Interface replacements in a minibinder against a divergent 4Fe-4S mono-cluster protein

The target, a divergent 4Fe-4S mono-cluster domain-containing protein from the Bacteroidota/Chlorobiota group, was represented by this sequence: MTTKEYTNGEVTILWQPEKCIHSGICVKTLPKVYNPKEKPWVKPENATSKELINQVSKCPSGALSIKN

The starting design was a minibinder of 94 residues: SISKKDIVKLFKANRKAAVEANKDELPKKKDRKEVLKALKEAADTLEKNGLKDEKDVDAVFKKVKKKLKSKKQRDVVDSIELMLIATINDLDDD

In silico complex, binder last:
Amino acid sequence: MTTKEYTNGEVTILWQPEKCIHSGICVKTLPKVYNPKEKPWVKPENATSKELINQVSKCPSGALSIKN
Amino acid sequence: SISKKDIVKLFKANRKAAVEANKDELPKKKDRKEVLKALKEAADTLEKNGLKDEKDVDAVFKKVKKKLKSKKQRDVVDSIELMLIATINDLDDD
Repeated sequence: MTTKEYTNGEVTILWQPEKCIHSGICVKTLPKVYNPKEKPWVKPENATSKELINQVSKCPSGALSIKN
Repeated sequence: SISKKDIVKLFKANRKAAVEANKDELPKKKDRKEVLKALKEAADTLEKNGLKDEKDVDAVFKKVKKKLKSKKQRDVVDSIELMLIATINDLDDD
């Protein structure tokens, strides 16, 4: 399973595209972090750690998660 | 590693779950059915014509969005399209 990591230095987001159901919740709820047309498409430095953890919890399939 | 063909299969298989995740934006069942129809048409076209890059996704979704009457329907489809792009763009980095 493919896993990619994106970090702001405090929180690390795991991205597993094989789990993604393409709901679009992340791009809709935190567009300053998630922009698929940019590289990298996840920019965790653009939000606080609290905002990132809260948004990731809303991913319906767990394709986005927090690295412990 | 997962292929772009596999991503299209997953997208098609997950259409109902994706629309259900957006039911707060699309509370009417009729609107959700219209979005599901648009997503099925997009998936079928990508399966038939193939998928090379995000330009193929853009072209297919532009066509199906023309059939949607409301901005809320088109906005939900836009968000779904963006995530399809995110998953295929990761394969281009591989």

The site was made largely of target loops. One stretch ran from C20 through H22 to G24 and led into a short helix bearing V27 and K28. Another ran from P36 to W41 and included K37 and K39, while strands contributed K4, Y6 and W15. The binder met this surface mainly with helix 4, supported by helix 1. All structures and binding outcomes here were computed, and none was measured.

Each step was made on the baseline, meaning the best design up to that point, and compared with it.

The first step introduced D90L into the binder, and predicted binding stayed about the same. On helix 4, D90 had formed a salt bridge with target K4 and hydrogen bonds with K4 and W15. Leucine gave these up and rested against target P17, so nonpolar contact may have made up for the lost polar interactions. The starting design remained the baseline.

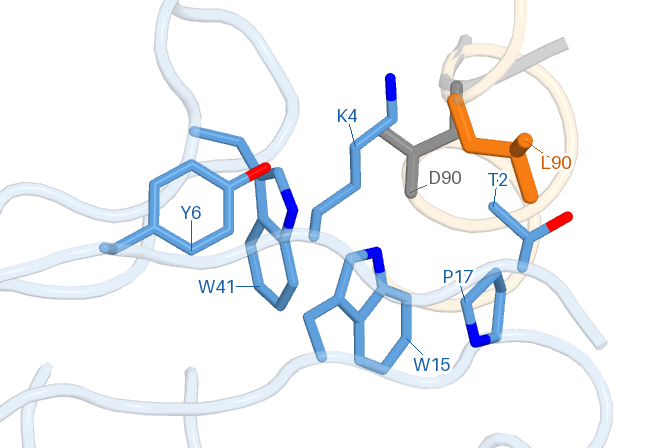
D90L near target K4, W15 and P17, with the old side chain in gray, the new one in orange and target residues in blue. Each close-up shows one of several predicted models, with close polar atoms joined by dashes; the discussion ignores those that don't recur across predictions.

T87E, also on helix 4, was expected to raise affinity for the target. Threonine had touched target W15, P17 and C20 while hydrogen bonding to H22. Glutamate kept the W15 contact and the hydrogen bond, and also lay against H22. A carboxylate may be a better partner than a hydroxyl for this histidine, especially if the ring carries some positive charge. Elsewhere, binder I2 gained a backbone hydrogen bond to target T2, while binder D58 lost its salt bridge to target K37. T87E was carried forward.

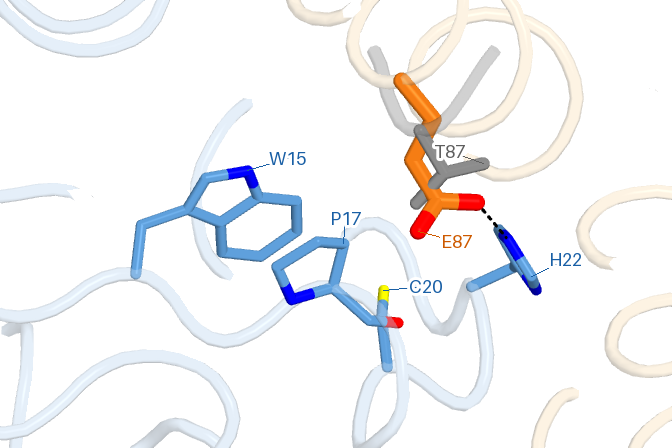
T87E with target W15, P17, C20 and H22.

E87S at the same position made modelled binding weaker. Serine still hydrogen bonded to target H22 but no longer lay against that ring or W15. The hydrogen bond alone thus seemed insufficient, which pointed to glutamate's charge or reach. E87 stayed.

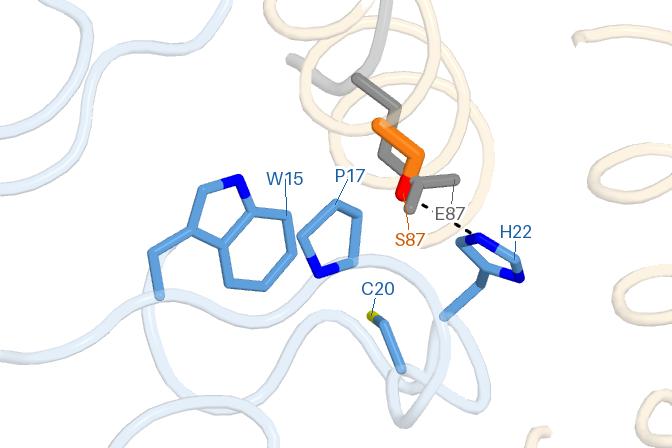
E87S with target W15, P17, C20 and H22.

When E87N, D92Q and D94W were introduced together, predicted binding weakened sharply. N87 kept a hydrogen bond to target H22 and exchanged contact with W15 for P17. Q92 lost a marginal contact with target K39, and W94, at the binder's end, leaned on K39 in place of a salt bridge to target K4. Removing three acids near a lysine-rich surface was a plausible cause, though no single replacement could be blamed. The set was dropped.

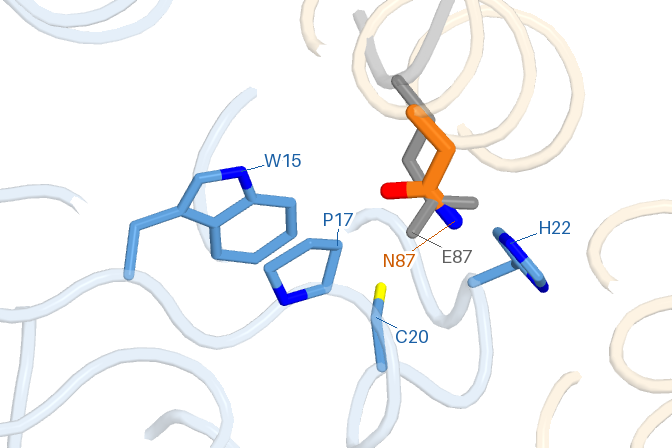
E87N beside target W15, P17, C20 and H22.

The combination of E54D, I80S and D92A was expected to lower affinity, and was not kept. On helix 4, I80 had packed against target H22, whereas serine hydrogen bonded to its backbone, and binder L84 also lost its hold on that histidine. E54 on helix 3 and D92 had only grazed target K37 and K39, respectively. Reduced nonpolar cover around H22 may have outweighed the new bond.

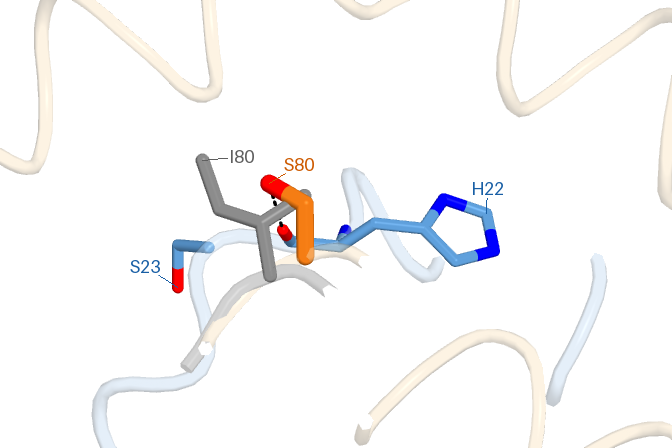
I80S with target H22 and S23.

L82V, E87I and D93E together made computed binding weaker. V82 preserved contact with target V27 and P36, and E93 gained a salt bridge to target K4. I87 fitted against target W15, P17 and C20, much as threonine had, but could not hydrogen bond to H22. That suggested again that a polar partner for the histidine mattered, although the step did not isolate it. The baseline was unchanged.

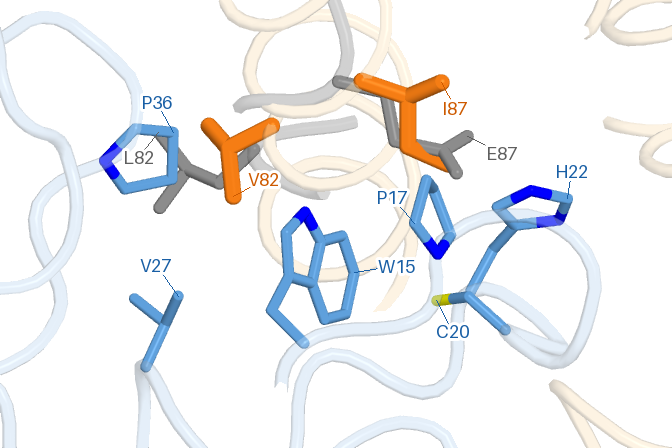
E87I and L82V among target W15, P17, C20, H22, V27 and P36.

With F11Y, E25V and L84F in the binder, binding was predicted to weaken greatly. On helix 1, positions 11 and 25 only brushed target H22 and K28, respectively, both before and after. F84 made less contact with H22 than leucine had, and binder I2 lost contact with target T2 and P17. Larger aromatics may have disturbed how the helices sat together, despite new salt bridges elsewhere. All three were discarded.

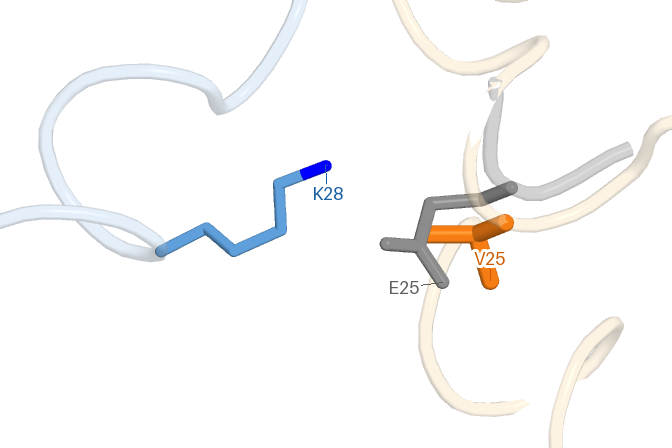
E25V next to target K28.

The next step, N22Q with E54P and L82F, was expected to cut affinity severely. Q22 on helix 1 retained the hydrogen bonds to target K28 and the S23 backbone and added contact with I25, while F82 still met target V27 and P36. P54 lost only a faint contact with target K37. These contacts explained little. Proline may have strained helix 3, or phenylalanine may have displaced binder M83, which lost contact with target G24 and C26. The baseline stood.

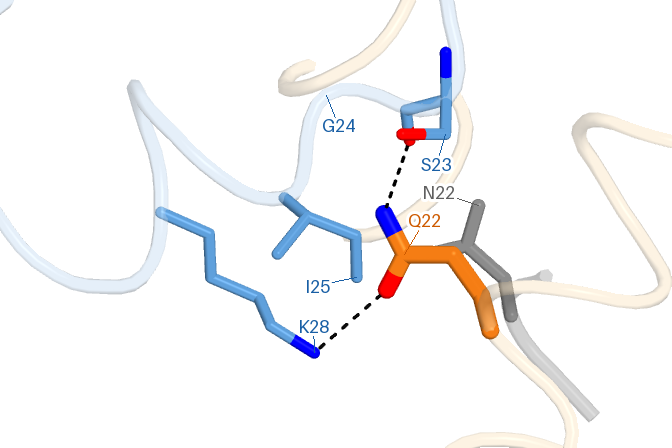
N22Q with target S23, G24, I25 and K28.

A17L on helix 1 made no appreciable difference to predicted binding. Leucine settled against target I21, which alanine had scarcely reached. Other contacts shifted, with binder M83 gaining target C20 but losing G24 and C26, so gains and losses may have cancelled. A17 was retained.

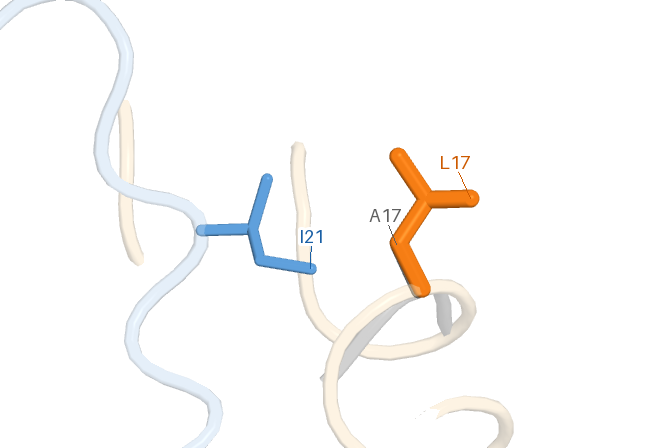
A17L next to target I21.

When A86M was introduced on helix 4, modelled binding weakened. Alanine had sat against target P36 and W41, and methionine additionally reached W15. However, binder M83 lost target W41, and binder I85 lost target P36. The longer side chain probably crowded a spot where a methyl group let the helix lie close, and it was not kept.

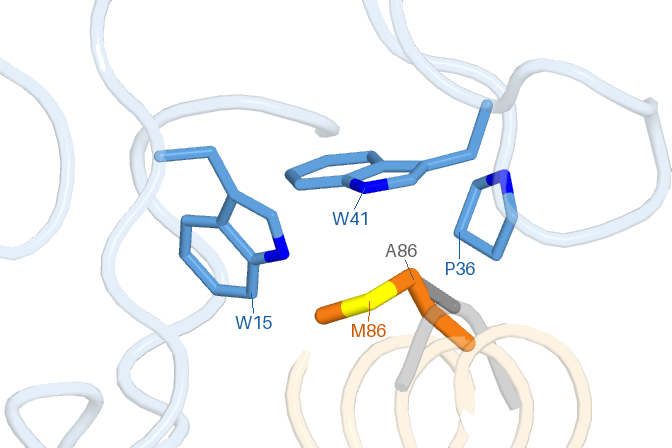
A86M among target W15, P36 and W41.

S79E, I85V and D90E, all on helix 4, were expected to reduce affinity. Position 79 moved its contact from target G24 to K28, and V85 kept target P36 but lost K37. E90 preserved the salt bridge to target K4 and the hydrogen bond to Y6 that D90 made in this baseline, but lost the backbone bond to K4 and bonded to W41 instead of W15. The altered lengths may have loosened a close fit. None was carried forward.

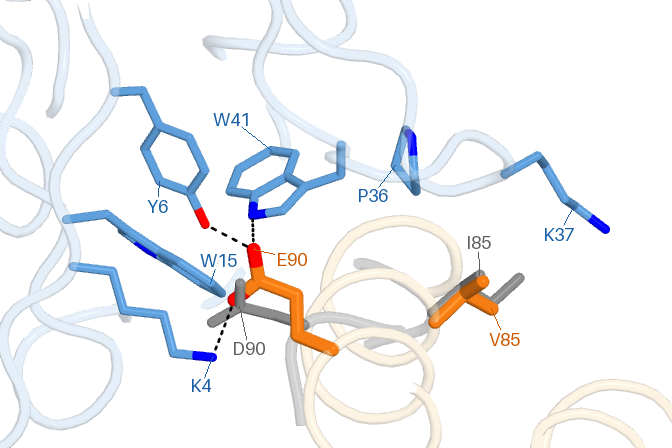
D90E and I85V with target K4, Y6, W15, P36, K37 and W41.

N22M left computed binding essentially no different. Asparagine's hydrogen bonds to target S23 and K28 gave way to methionine packing against I25, while binder S79 picked up a hydrogen bond to the target S23 backbone. This edge of the site appeared to accept either kind of contact. The baseline kept N22.

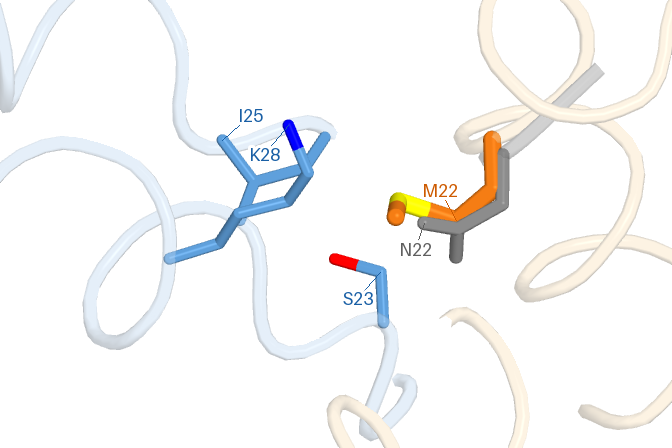
N22M with target S23, I25 and K28.

Once N14E, A17L and I85M were introduced, predicted binding fell steeply. E14 lay against target I21 as asparagine had, and L17 hardly reached it this time. M85 only skimmed target P36, where isoleucine had engaged both P36 and K37. Since A17L alone had been neutral, suspicion fell on the new charge beside a nonpolar residue, the lost packing at 85, or the combination. The set was rejected.

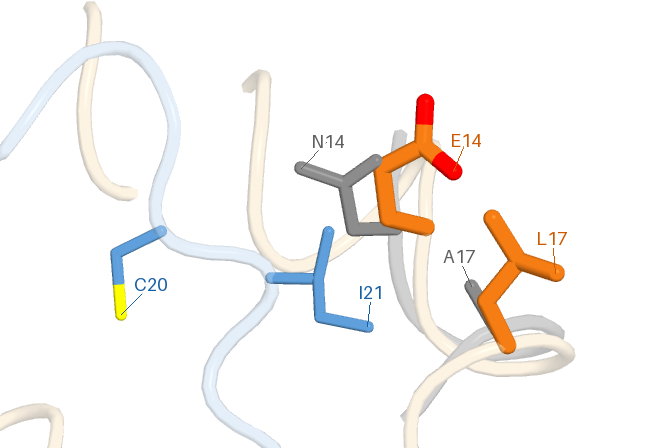
N14E and A17L beside target C20 and I21.

I80E on its own was expected to lower affinity by a large margin. Isoleucine's packing against target H22 shrank to a glancing contact with H22 and S23. Glutamate probably removed nonpolar cover and put a charge where shedding water was costly. An acid near this histidine apparently helped only where it could reach a bonding geometry. I80 stayed.

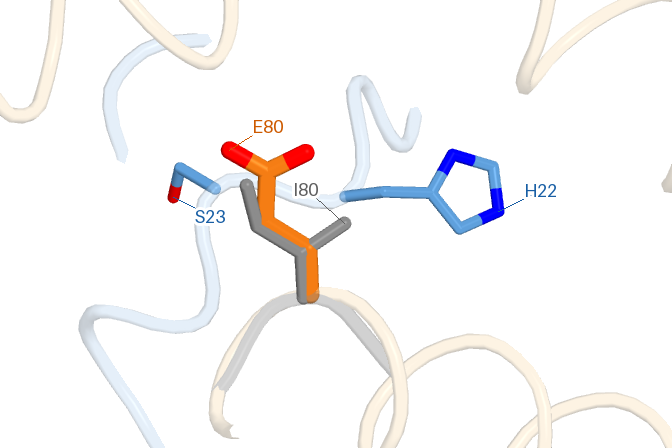
I80E with target H22 and S23.

F11H, A18S and D92W made modelled binding much weaker. From helix 1, H11 gained packing and a hydrogen bond with target H22, and S18 bonded to its backbone, where both original residues had made only slight contact. W92 had no lasting target contact. Meanwhile binder I2 lost target T2 and P17, and binder L10 lost target E18. The polar replacements may have cost more in the binder's own packing than their bonds returned. The baseline was retained.

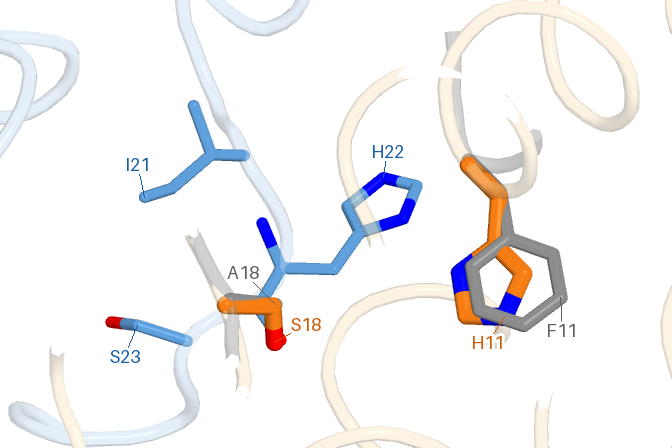
A18S and F11H near target I21, H22 and S23.

When E25D, L84I and E87D were introduced, binding was predicted to improve. D25 formed a salt bridge with target K28, which glutamate had only brushed, and binder D92 gained one with target K39. D87 kept the hydrogen bond to target H22 without packing against it or W15, and I84 drew back from H22. Better charge pairing may have outweighed the lost packing, though the credit could not be divided. This became the baseline.

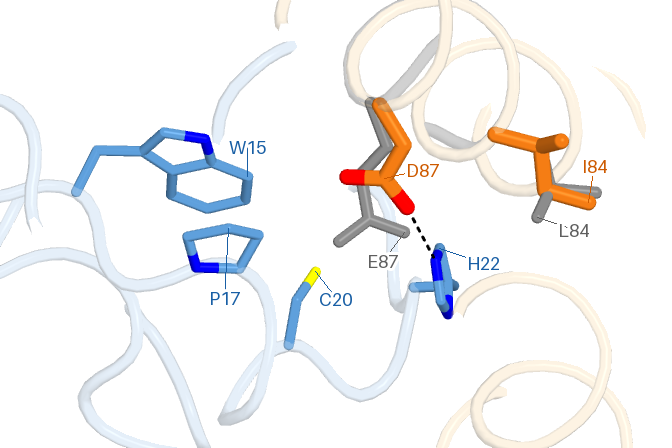
E87D and L84I with target W15, P17, C20 and H22.

I80T, L82K and M83T in that design were expected to lower affinity drastically. T80 still touched target H22 and added a bond to its backbone. K82 kept target V27 and P36 but lost K37, a like charge. M83 had spanned target H22, G24, C26 and W41, whereas threonine reached only H22 and V27. Shrinking the nonpolar center of the interface was the likely cost, and the set was dropped.

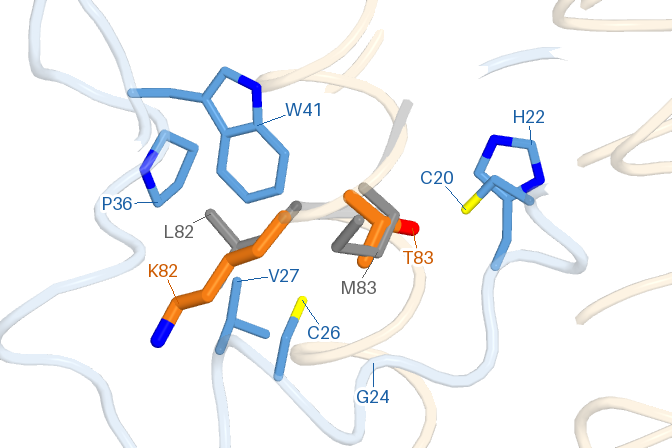
M83T and L82K among target H22, G24, C26, V27, P36 and W41.

The best design overall differed from the start by E25D, L84I and T87D, and had a confidently predicted interface: SISKKDIVKLFKANRKAAVEANKDDLPKKKDRKEVLKALKEAADTLEKNGLKDEKDVDAVFKKVKKKLKSKKQRDVVDSIELMIIADINDLDDD

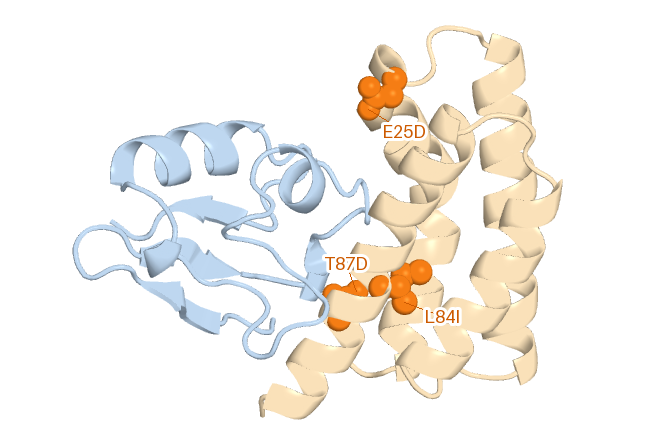
The whole final complex, with the target in pale blue, the binder in pale orange and side chains that differ from the start as orange spheres.

For this target, the predictions favored a binder helix with a nonpolar center: I80 against target H22, a long M83 reaching target C26 and W41, L82 and I85 around target P36, and a small A86. Single replacements supported positions 80 and 86, while the case for the others rested on contacts and combined steps. Beside that center, they favored an acid at binder position 87 hydrogen bonding to target H22. Around the rim, the best design paired its D25 with target K28, its D92 with target K39, and its D90 and D94 with target K4, although binder positions 17, 22 and 90 each tolerated a sizeable nonpolar side chain.

The predictions disfavored an acid at binder position 80, extra bulk at 86 and loss of the carboxylate at 87. Less certainly, they also went against stripping acids from the binder's C-terminal end, putting aromatics at 82 or 84, and exchanging nonpolar side chains around target H22 for additional hydrogen bonds.